# Substitutions in a nanobody modelled against phage tail assembly chaperone G

The starting design was a 119-residue nanobody set against a largely helical surface of a Streptococcus phage tail assembly chaperone G. All structures and binding changes described here were predicted by computation, and none was observed experimentally.

Target sequence: MSKLKITIKNKYGEEEVRRSKEITARDYRDFLVLRKKTESEEVDAVEVFDLELEFIVGLFEDVTVDELLDYTDYRQIYEIYLKVYEHLVGGGSDDEEGKK

Starting nanobody: QVQLAETGGGLVQPGGARTLSCAASESVLIFSSVGWYRQAPGKPRELVAEIKSDGRINYGDSLKGRFTISRDNAANTVNLQMNNLAPEDTALYYCNAQLKALGSLYEYWGQGTQVTVSS

Predicted complex (target, then binder):
């Protein structure tokens, strides 16, 4: 299984790289369920924001929703979102150790 | 950062055909919608065709079945096949993508590719 890397900010404003857990087929299934729900026009925007953040955080052992909300600016959260979703729709093959 | 790039524009004779291609910097599968708009001189921008994440396709009202949109996942492109072109189809054609993310709708546009149908 491939892993995902993201960059967040800590409470001192410093950037840190965090690595996901092994991403499983259940994580992918949960992603598909979430995506179907969030593309509905009947879902509240704040609820969608919270659900998507909770999904992203759940892929990591060392990332929390409060850490993202309190220390990482909104544009950087958006870039994290893009990276996570790209990894999942792309089949999770963004692995740097594929040769040697 | 999402980027869209159009190719396939140019000069074409009436009755001719042309395929436009939109390449995205991210997988086209992340978007809730990817499609094509056009703007002729002095006219508002109008929908030509779009394909939703679930595969539903919407066409603009004025196209009369001459245009076909498709998504090529292997090439990571969204393509517009245009047939039986007429001078009225002369316009700047734009790729557009919509992303529903984090409770917001984000919209991205390419720079456009010119299609000119000479009479």
């Amino acid at each position: 299984m491939s892993k995902l890397k993201i960059t967040i900010k800590n409470k001192y404003g410093e950037e840190e790289v965090r690595r996901s857990k092994e991403i499983t087929a259940r994580d992918y299934r949960d992603f598909l369920v979430l995506r179907k729900k969030t593309e509905s026009e009947e879902v509240d925007a704040v609820e969608v924001f919270d659900l998507e953040l909770e999904f992203i955080v759940g892929l990591f052992e060392d990332v929390t929703v409060d850490e993202l909300l309190d220390y990482t600016d909104y544009r950087q959260i958006y870039e994290i979102y893009l990276k996570v979703y790209e990894h999942l729709v792309g089949g999770g093959s963004d692995d740097e150790e594929g040769k040697k | 950062q999402v980027q869209l790039a159009e190719t396939g524009g140019g000069l074409v004779q009436p009755g001719g055909a042309r395929t436009l291609s939109c390449a995205a910097s991210e997988s086209v599968l992340i978007f809730s919608s990817v499609g094509w708009y056009r703007q002729a001189p002095g006219k508002p921008r109008e929908l030509v065709a779009e394909i939703k994440s679930d595969g539903r396709i919407n066409y603009g009202d004025s196209l009369k079945g001459r245009f076909t949109i498709s998504r090529d996942n292997a090439a990571n492109t969204v393509n517009l096949q245009m047939n039986n072109l007429a001078p009225e189809d002369t316009a700047l054609y734009y790729c557009n993508a919509q992303l529903k993310a984090l409770g917001s709708l984000y919209e991205y546009w390419g720079q456009g590719t010119q299609v000119t149908v000479s009479s």

Numbering runs sequentially along each chain, without an antibody scheme. In the binder's CDR1, the backbone of S27 hydrogen-bonded to target E86, and those of L29 and I30 to target R35. S53 in CDR2 bonded to target E39. CDR3 lay across the target's Y74, Y78 and Y81, with binder L102 also reaching target F49, E52 and I77. Each variant was compared with the reference, the best design up to that point.

## A101Y

At first pass, A101Y seemed to hurt predicted binding severely. The CDR3 alanine had rested against target Y81, and with tyrosine no reliable complex emerged. Space that suited a methyl group probably could not hold a ring.

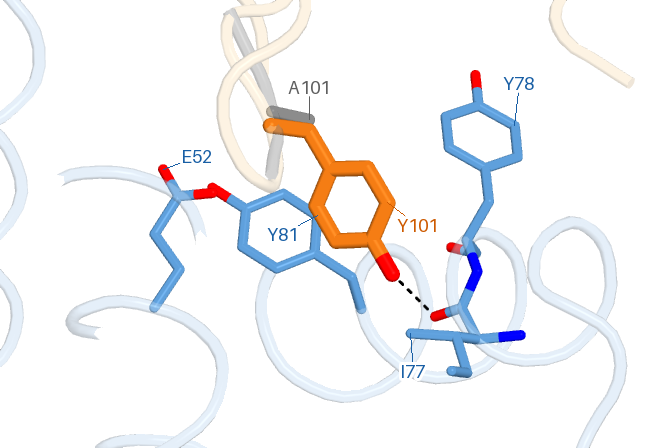
A101Y near target E52, I77, Y78 and Y81, with the old side chain gray, the new one orange and target residues blue. The close-ups each come from a single predicted structure, whose polar contacts are dashed; the text goes by what most predictions agree on, which may be fewer bonds.

## L29P

Consider L29P, which tended to leave modelled binding alone. Like leucine, proline touched target V89 and bonded through its backbone to target R35. Binder S27 gained a hydrogen bond to target E86 without evident benefit, and the reference stayed unchanged.

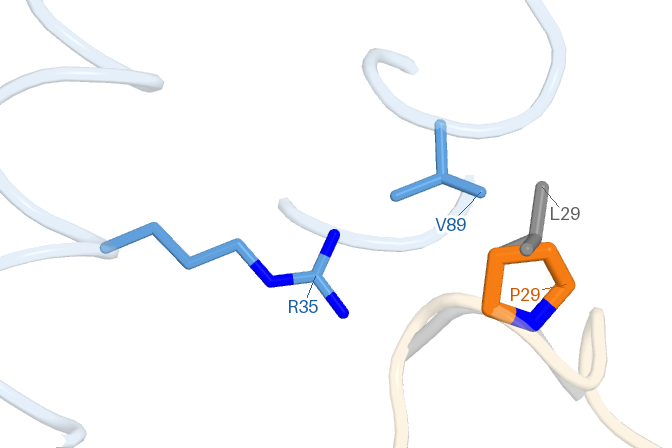
L29P beside target R35 and V89.

## I30N

For I30N, the predicted binding outlook was strongly negative. Besides its backbone bond to target R35, isoleucine had packed against target Y85 and E86. The variant could not be placed with confidence, perhaps because a polar amide replaced that nonpolar surface poorly.

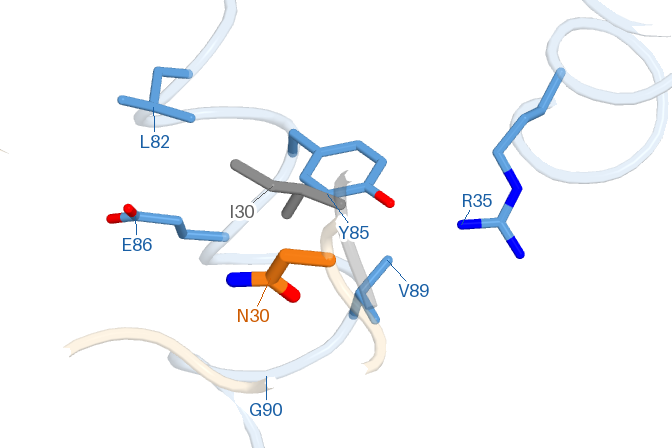
I30N among target R35, L82, Y85, E86 and V89.

## S104N

A first look at S104N suggested no real change in predicted binding. The CDR3 serine had only grazed target Y74, whereas asparagine hydrogen-bonded to it and binder L102 also gained contact with it. The new bond may merely have replaced one to water. Serine was retained.

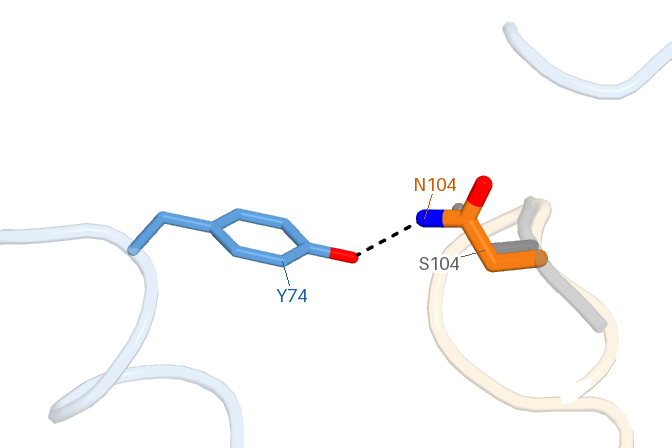
S104N beside target Y74.

## K100G

Next came K100G, which tended to weaken computed binding. This CDR3 lysine had bonded to the backbone of target E39 and, through its own backbone, to target Y81. Glycine gave no dependable pose, plausibly because it lacked the reach and loosened the loop.

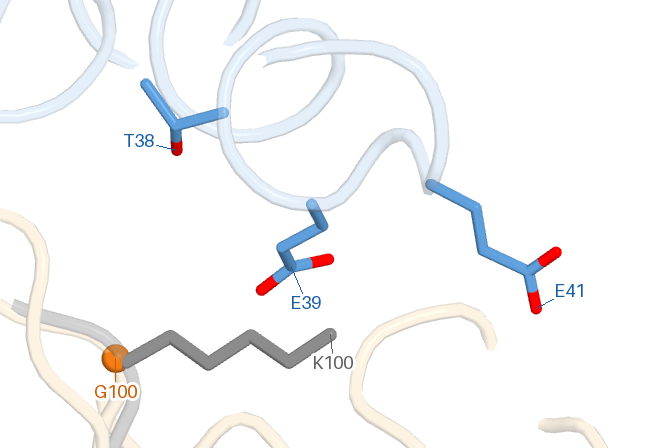
K100G near target T38, E39 and E41.

## I30R

The modelled binding outlook for I30R was far poorer. Isoleucine's contacts with target R35, Y85 and E86 gave way to an uncertain placement, although arginine might in principle have paired with that glutamate. As with asparagine, the site appeared to prefer a compact hydrophobic group.

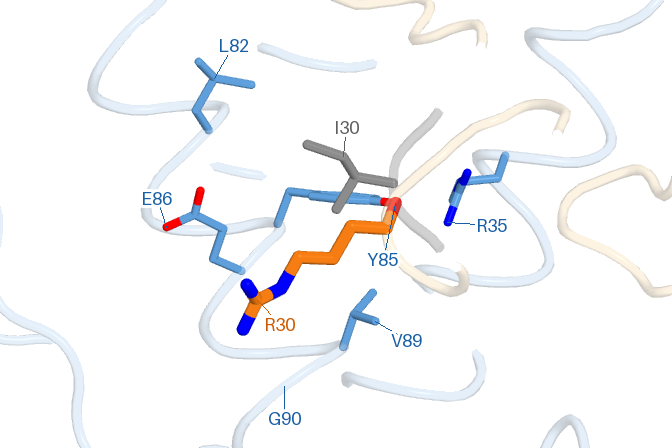
I30R among target R35, L82, Y85, E86 and V89.

## L29T

On inspection, L29T seemed to hurt predicted binding. Leucine had covered target V89 while its backbone held target R35, but the threonine variant found no convincing pose. A short, polar side chain was probably a poorer partner for valine.

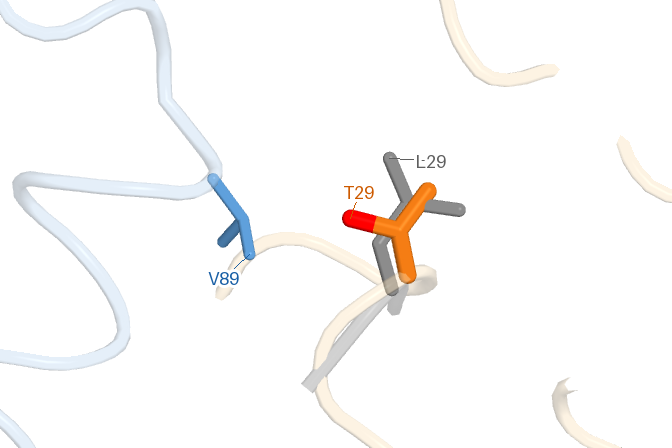
L29T beside target V89.

## S53L

Consider S53L, which tended to improve predicted binding. Serine's hydrogen bond to target E39 was replaced by leucine packing against target R35 and E39. Binder S32 now bonded to that glutamate, and binder L102 gained contact with target Y74.

Charged side chains have hydrocarbon stems, and leucine probably exploited these while another serine satisfied the carboxylate. The variant became the reference.

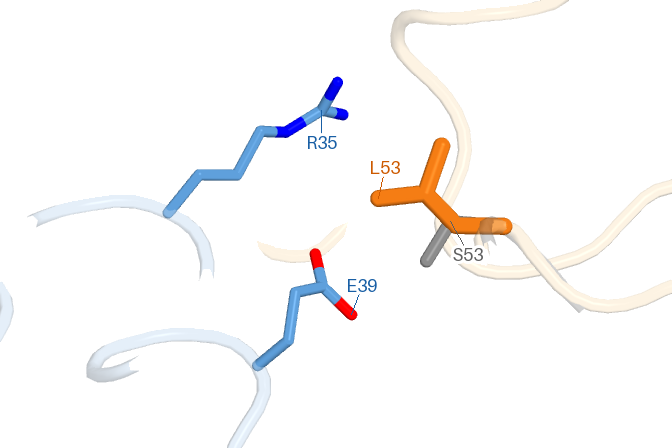
S53L beside target R35 and E39.

## S27F

With S27F, the computed binding outlook worsened sharply. The backbone bond to target E86 vanished, and phenylalanine scarcely reached that residue. Binder L29 and I30 lost their bonds to target R35, and the leucine left target V89. New packing of binder F31 against target R35, Y85 and V89 did not compensate. The bulky ring had apparently shifted CDR1.

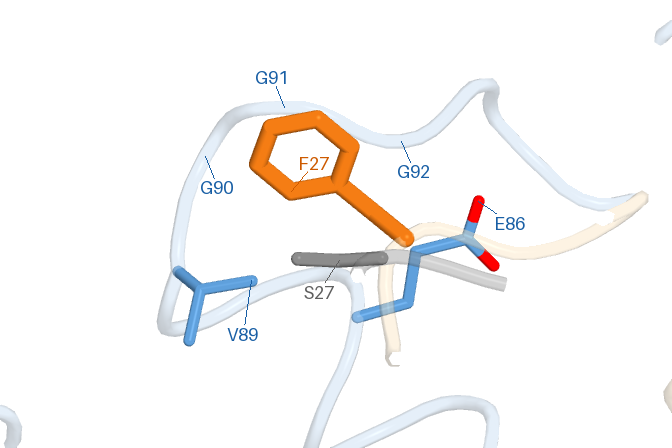
S27F near target E86, V89 and G90.

## L29Y

At first pass, L29Y appeared to weaken modelled binding. The backbone bond to target R35 survived, but packing against target V89 was lost, and binder E26 came near the like-charged target E86. Tyrosine was perhaps too large to sit as leucine had.

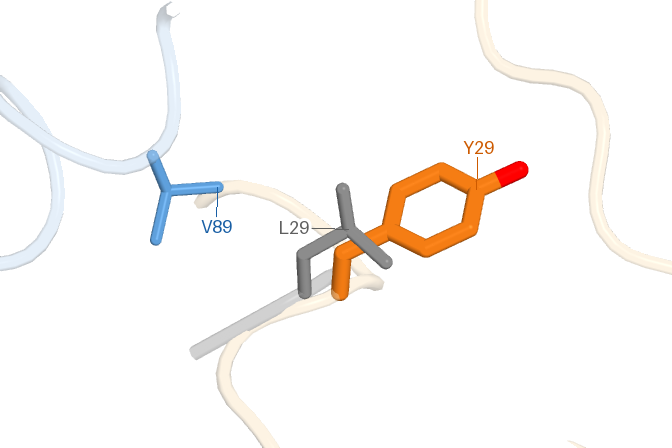
L29Y beside target V89.

## Y108Q

Take Y108Q, which tended to reduce predicted binding greatly. This CDR3 tyrosine had hydrogen-bonded to target Y78. Glutamine can also form such bonds, yet it yielded no trustworthy complex, suggesting that the ring supplied something an amide could not.

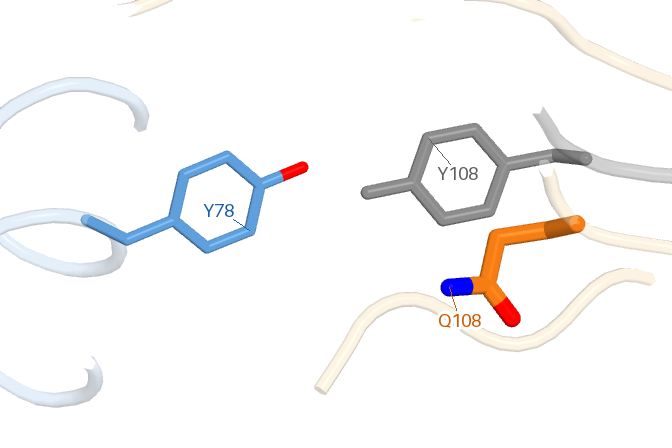
Y108Q beside target Y78.

## Y106V

The expected binding outlook for Y106V was strongly negative. Valine kept this CDR3 position in contact with target Y78 but could not make tyrosine's hydrogen bond to target Y74. Binder K100 also lost its bond to target E39, and binder E26 approached target E86. Packing gained by binder I30 against target Y85 and E86 did not offset this. Tyrosine's length and hydroxyl may both have helped seat the loop.

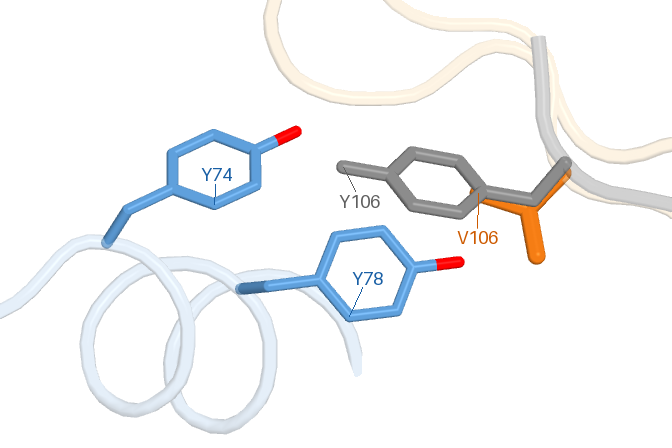
Y106V beside target Y74 and Y78.

## K100Y

A look at K100Y suggested a large loss of predicted binding. Where lysine had linked target E39 and Y81, tyrosine left the complex poorly defined. Together with the glycine result, this pointed to a need for a long, flexible hydrogen-bond donor, possibly helped by positive charge near the target's glutamates.

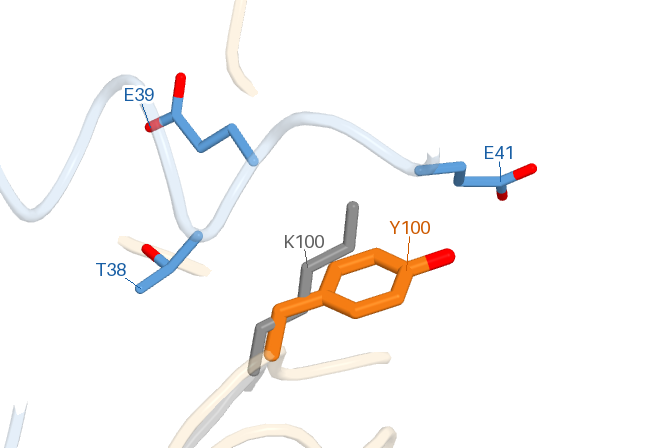
K100Y near target T38, E39 and E41.

## E107D

Consider E107D, which tended to leave computed binding unchanged. Neither acid made lasting contact with the target from this CDR3 position, so shortening the side chain probably mattered little. Binder E26 drew near target E86 without a clear penalty. The substitution was not carried forward.

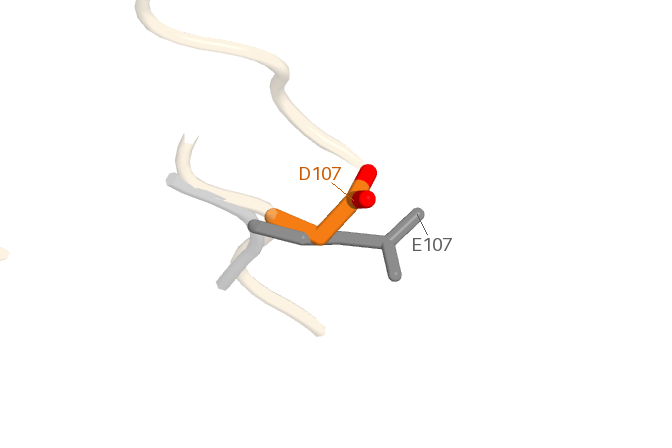
E107D, with no target residue close enough to be drawn.

## L29P on the S53L background

When L29P was added to the S53L reference, the predicted binding outlook was positive. Proline again preserved the contacts with target R35 and V89. Binder S27 gained a hydrogen bond to target E86, and binder I30 regained packing against target Y85.

Proline may have steadied CDR1 while offering a compact nonpolar surface. It had been neutral in the starting design, however, and the contacts did not clearly explain the difference. L29P+S53L became the reference.

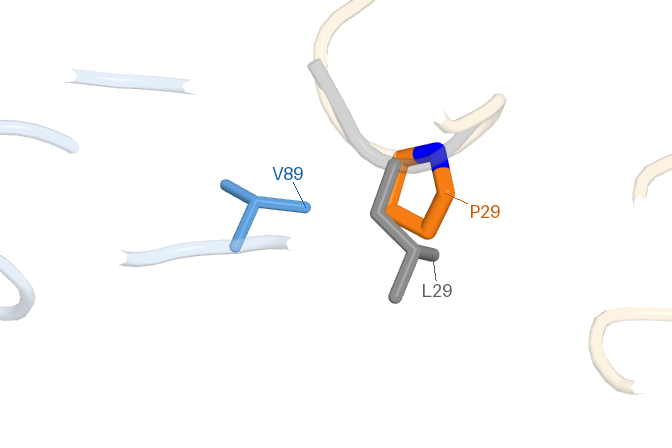
L29P beside target V89.

## L53K

On inspection, L53K seemed to hurt modelled binding. Lysine kept leucine's packing against target R35 and E39 and formed a salt bridge with the glutamate, but it also placed positive charge beside the arginine. Binder P29 lost contact with target V89, while binder I30 and S32 lost their bonds to target R35 and E39, respectively. Repulsion and a disturbed CDR1 probably outweighed the ion pair, and leucine stayed.

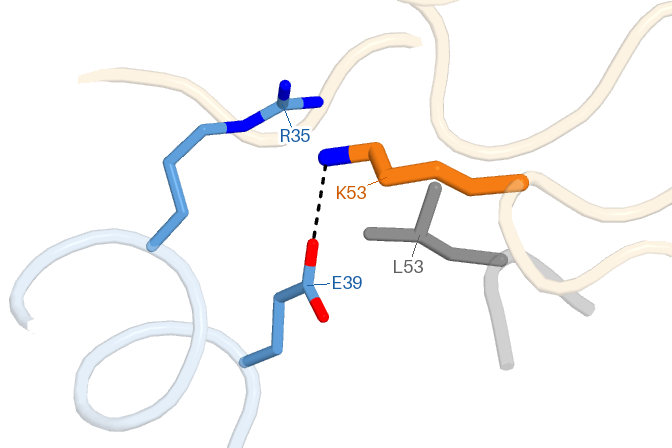
L53K beside target R35 and E39.

## Y108F

Take Y108F, which tended to strengthen predicted binding. Removing the hydroxyl abolished the hydrogen bond to target Y78, and phenylalanine only brushed that residue, so the contacts did not account for the gain. Read alongside Y108Q, the result suggested that the ring mattered, perhaps as a support for CDR3, while the hydroxyl was dispensable. The substitution was kept.

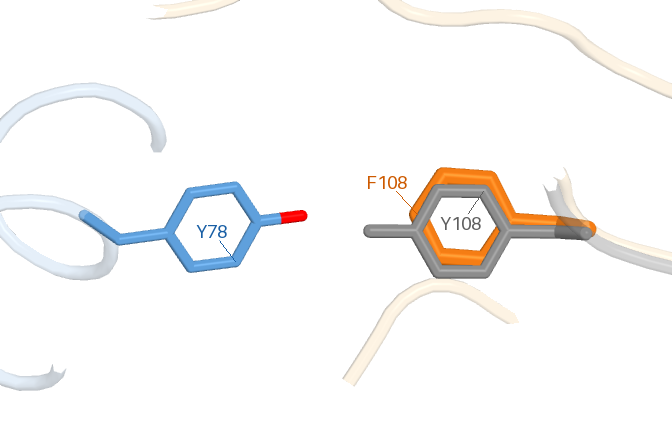
Y108F beside target Y78.

## The resulting design

The best design was L29P+S53L+Y108F. It had a confidently modelled interface and was predicted to bind far better than the starting nanobody.

Final sequence: QVQLAETGGGLVQPGGARTLSCAASESVPIFSSVGWYRQAPGKPRELVAEIKLDGRINYGDSLKGRFTISRDNAANTVNLQMNNLAPEDTALYYCNAQLKALGSLYEFWGQGTQVTVSS

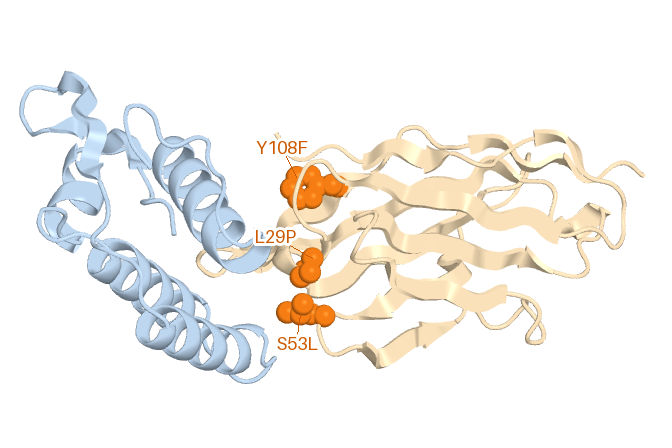
The final complex, with the target pale blue, the binder pale orange and side chains that differ from the start as orange spheres.

## What the predictions favored

CDR3 carried the contact with the target's tyrosine-rich patch. The predictions favored a small alanine at binder position 101 against target Y81, lysine at 100 reaching the backbone of target E39, tyrosine at 106 spanning target Y74 and Y78, and an aromatic ring at 108, preferably phenylalanine. Binder L99 and L102 supplied further packing but were never varied.

In CDR1, the predictions favored side chains compatible with the backbone bonds to target R35 and E86: serine at 27, a compact nonpolar residue at 29 (proline once binder L53 was present) and isoleucine at 30. In CDR2, they favored uncharged leucine at 53, beside the opposite charges of target R35 and E39.

The changes to avoid in the binder were large rings at 27, 29, 100 or 101, polar replacements at 29 or 30, positive charge at 53, and loss of the long side chain at 100 or the ring at 106 or 108. An added hydrogen bond or salt bridge was not in itself enough to improve predicted binding.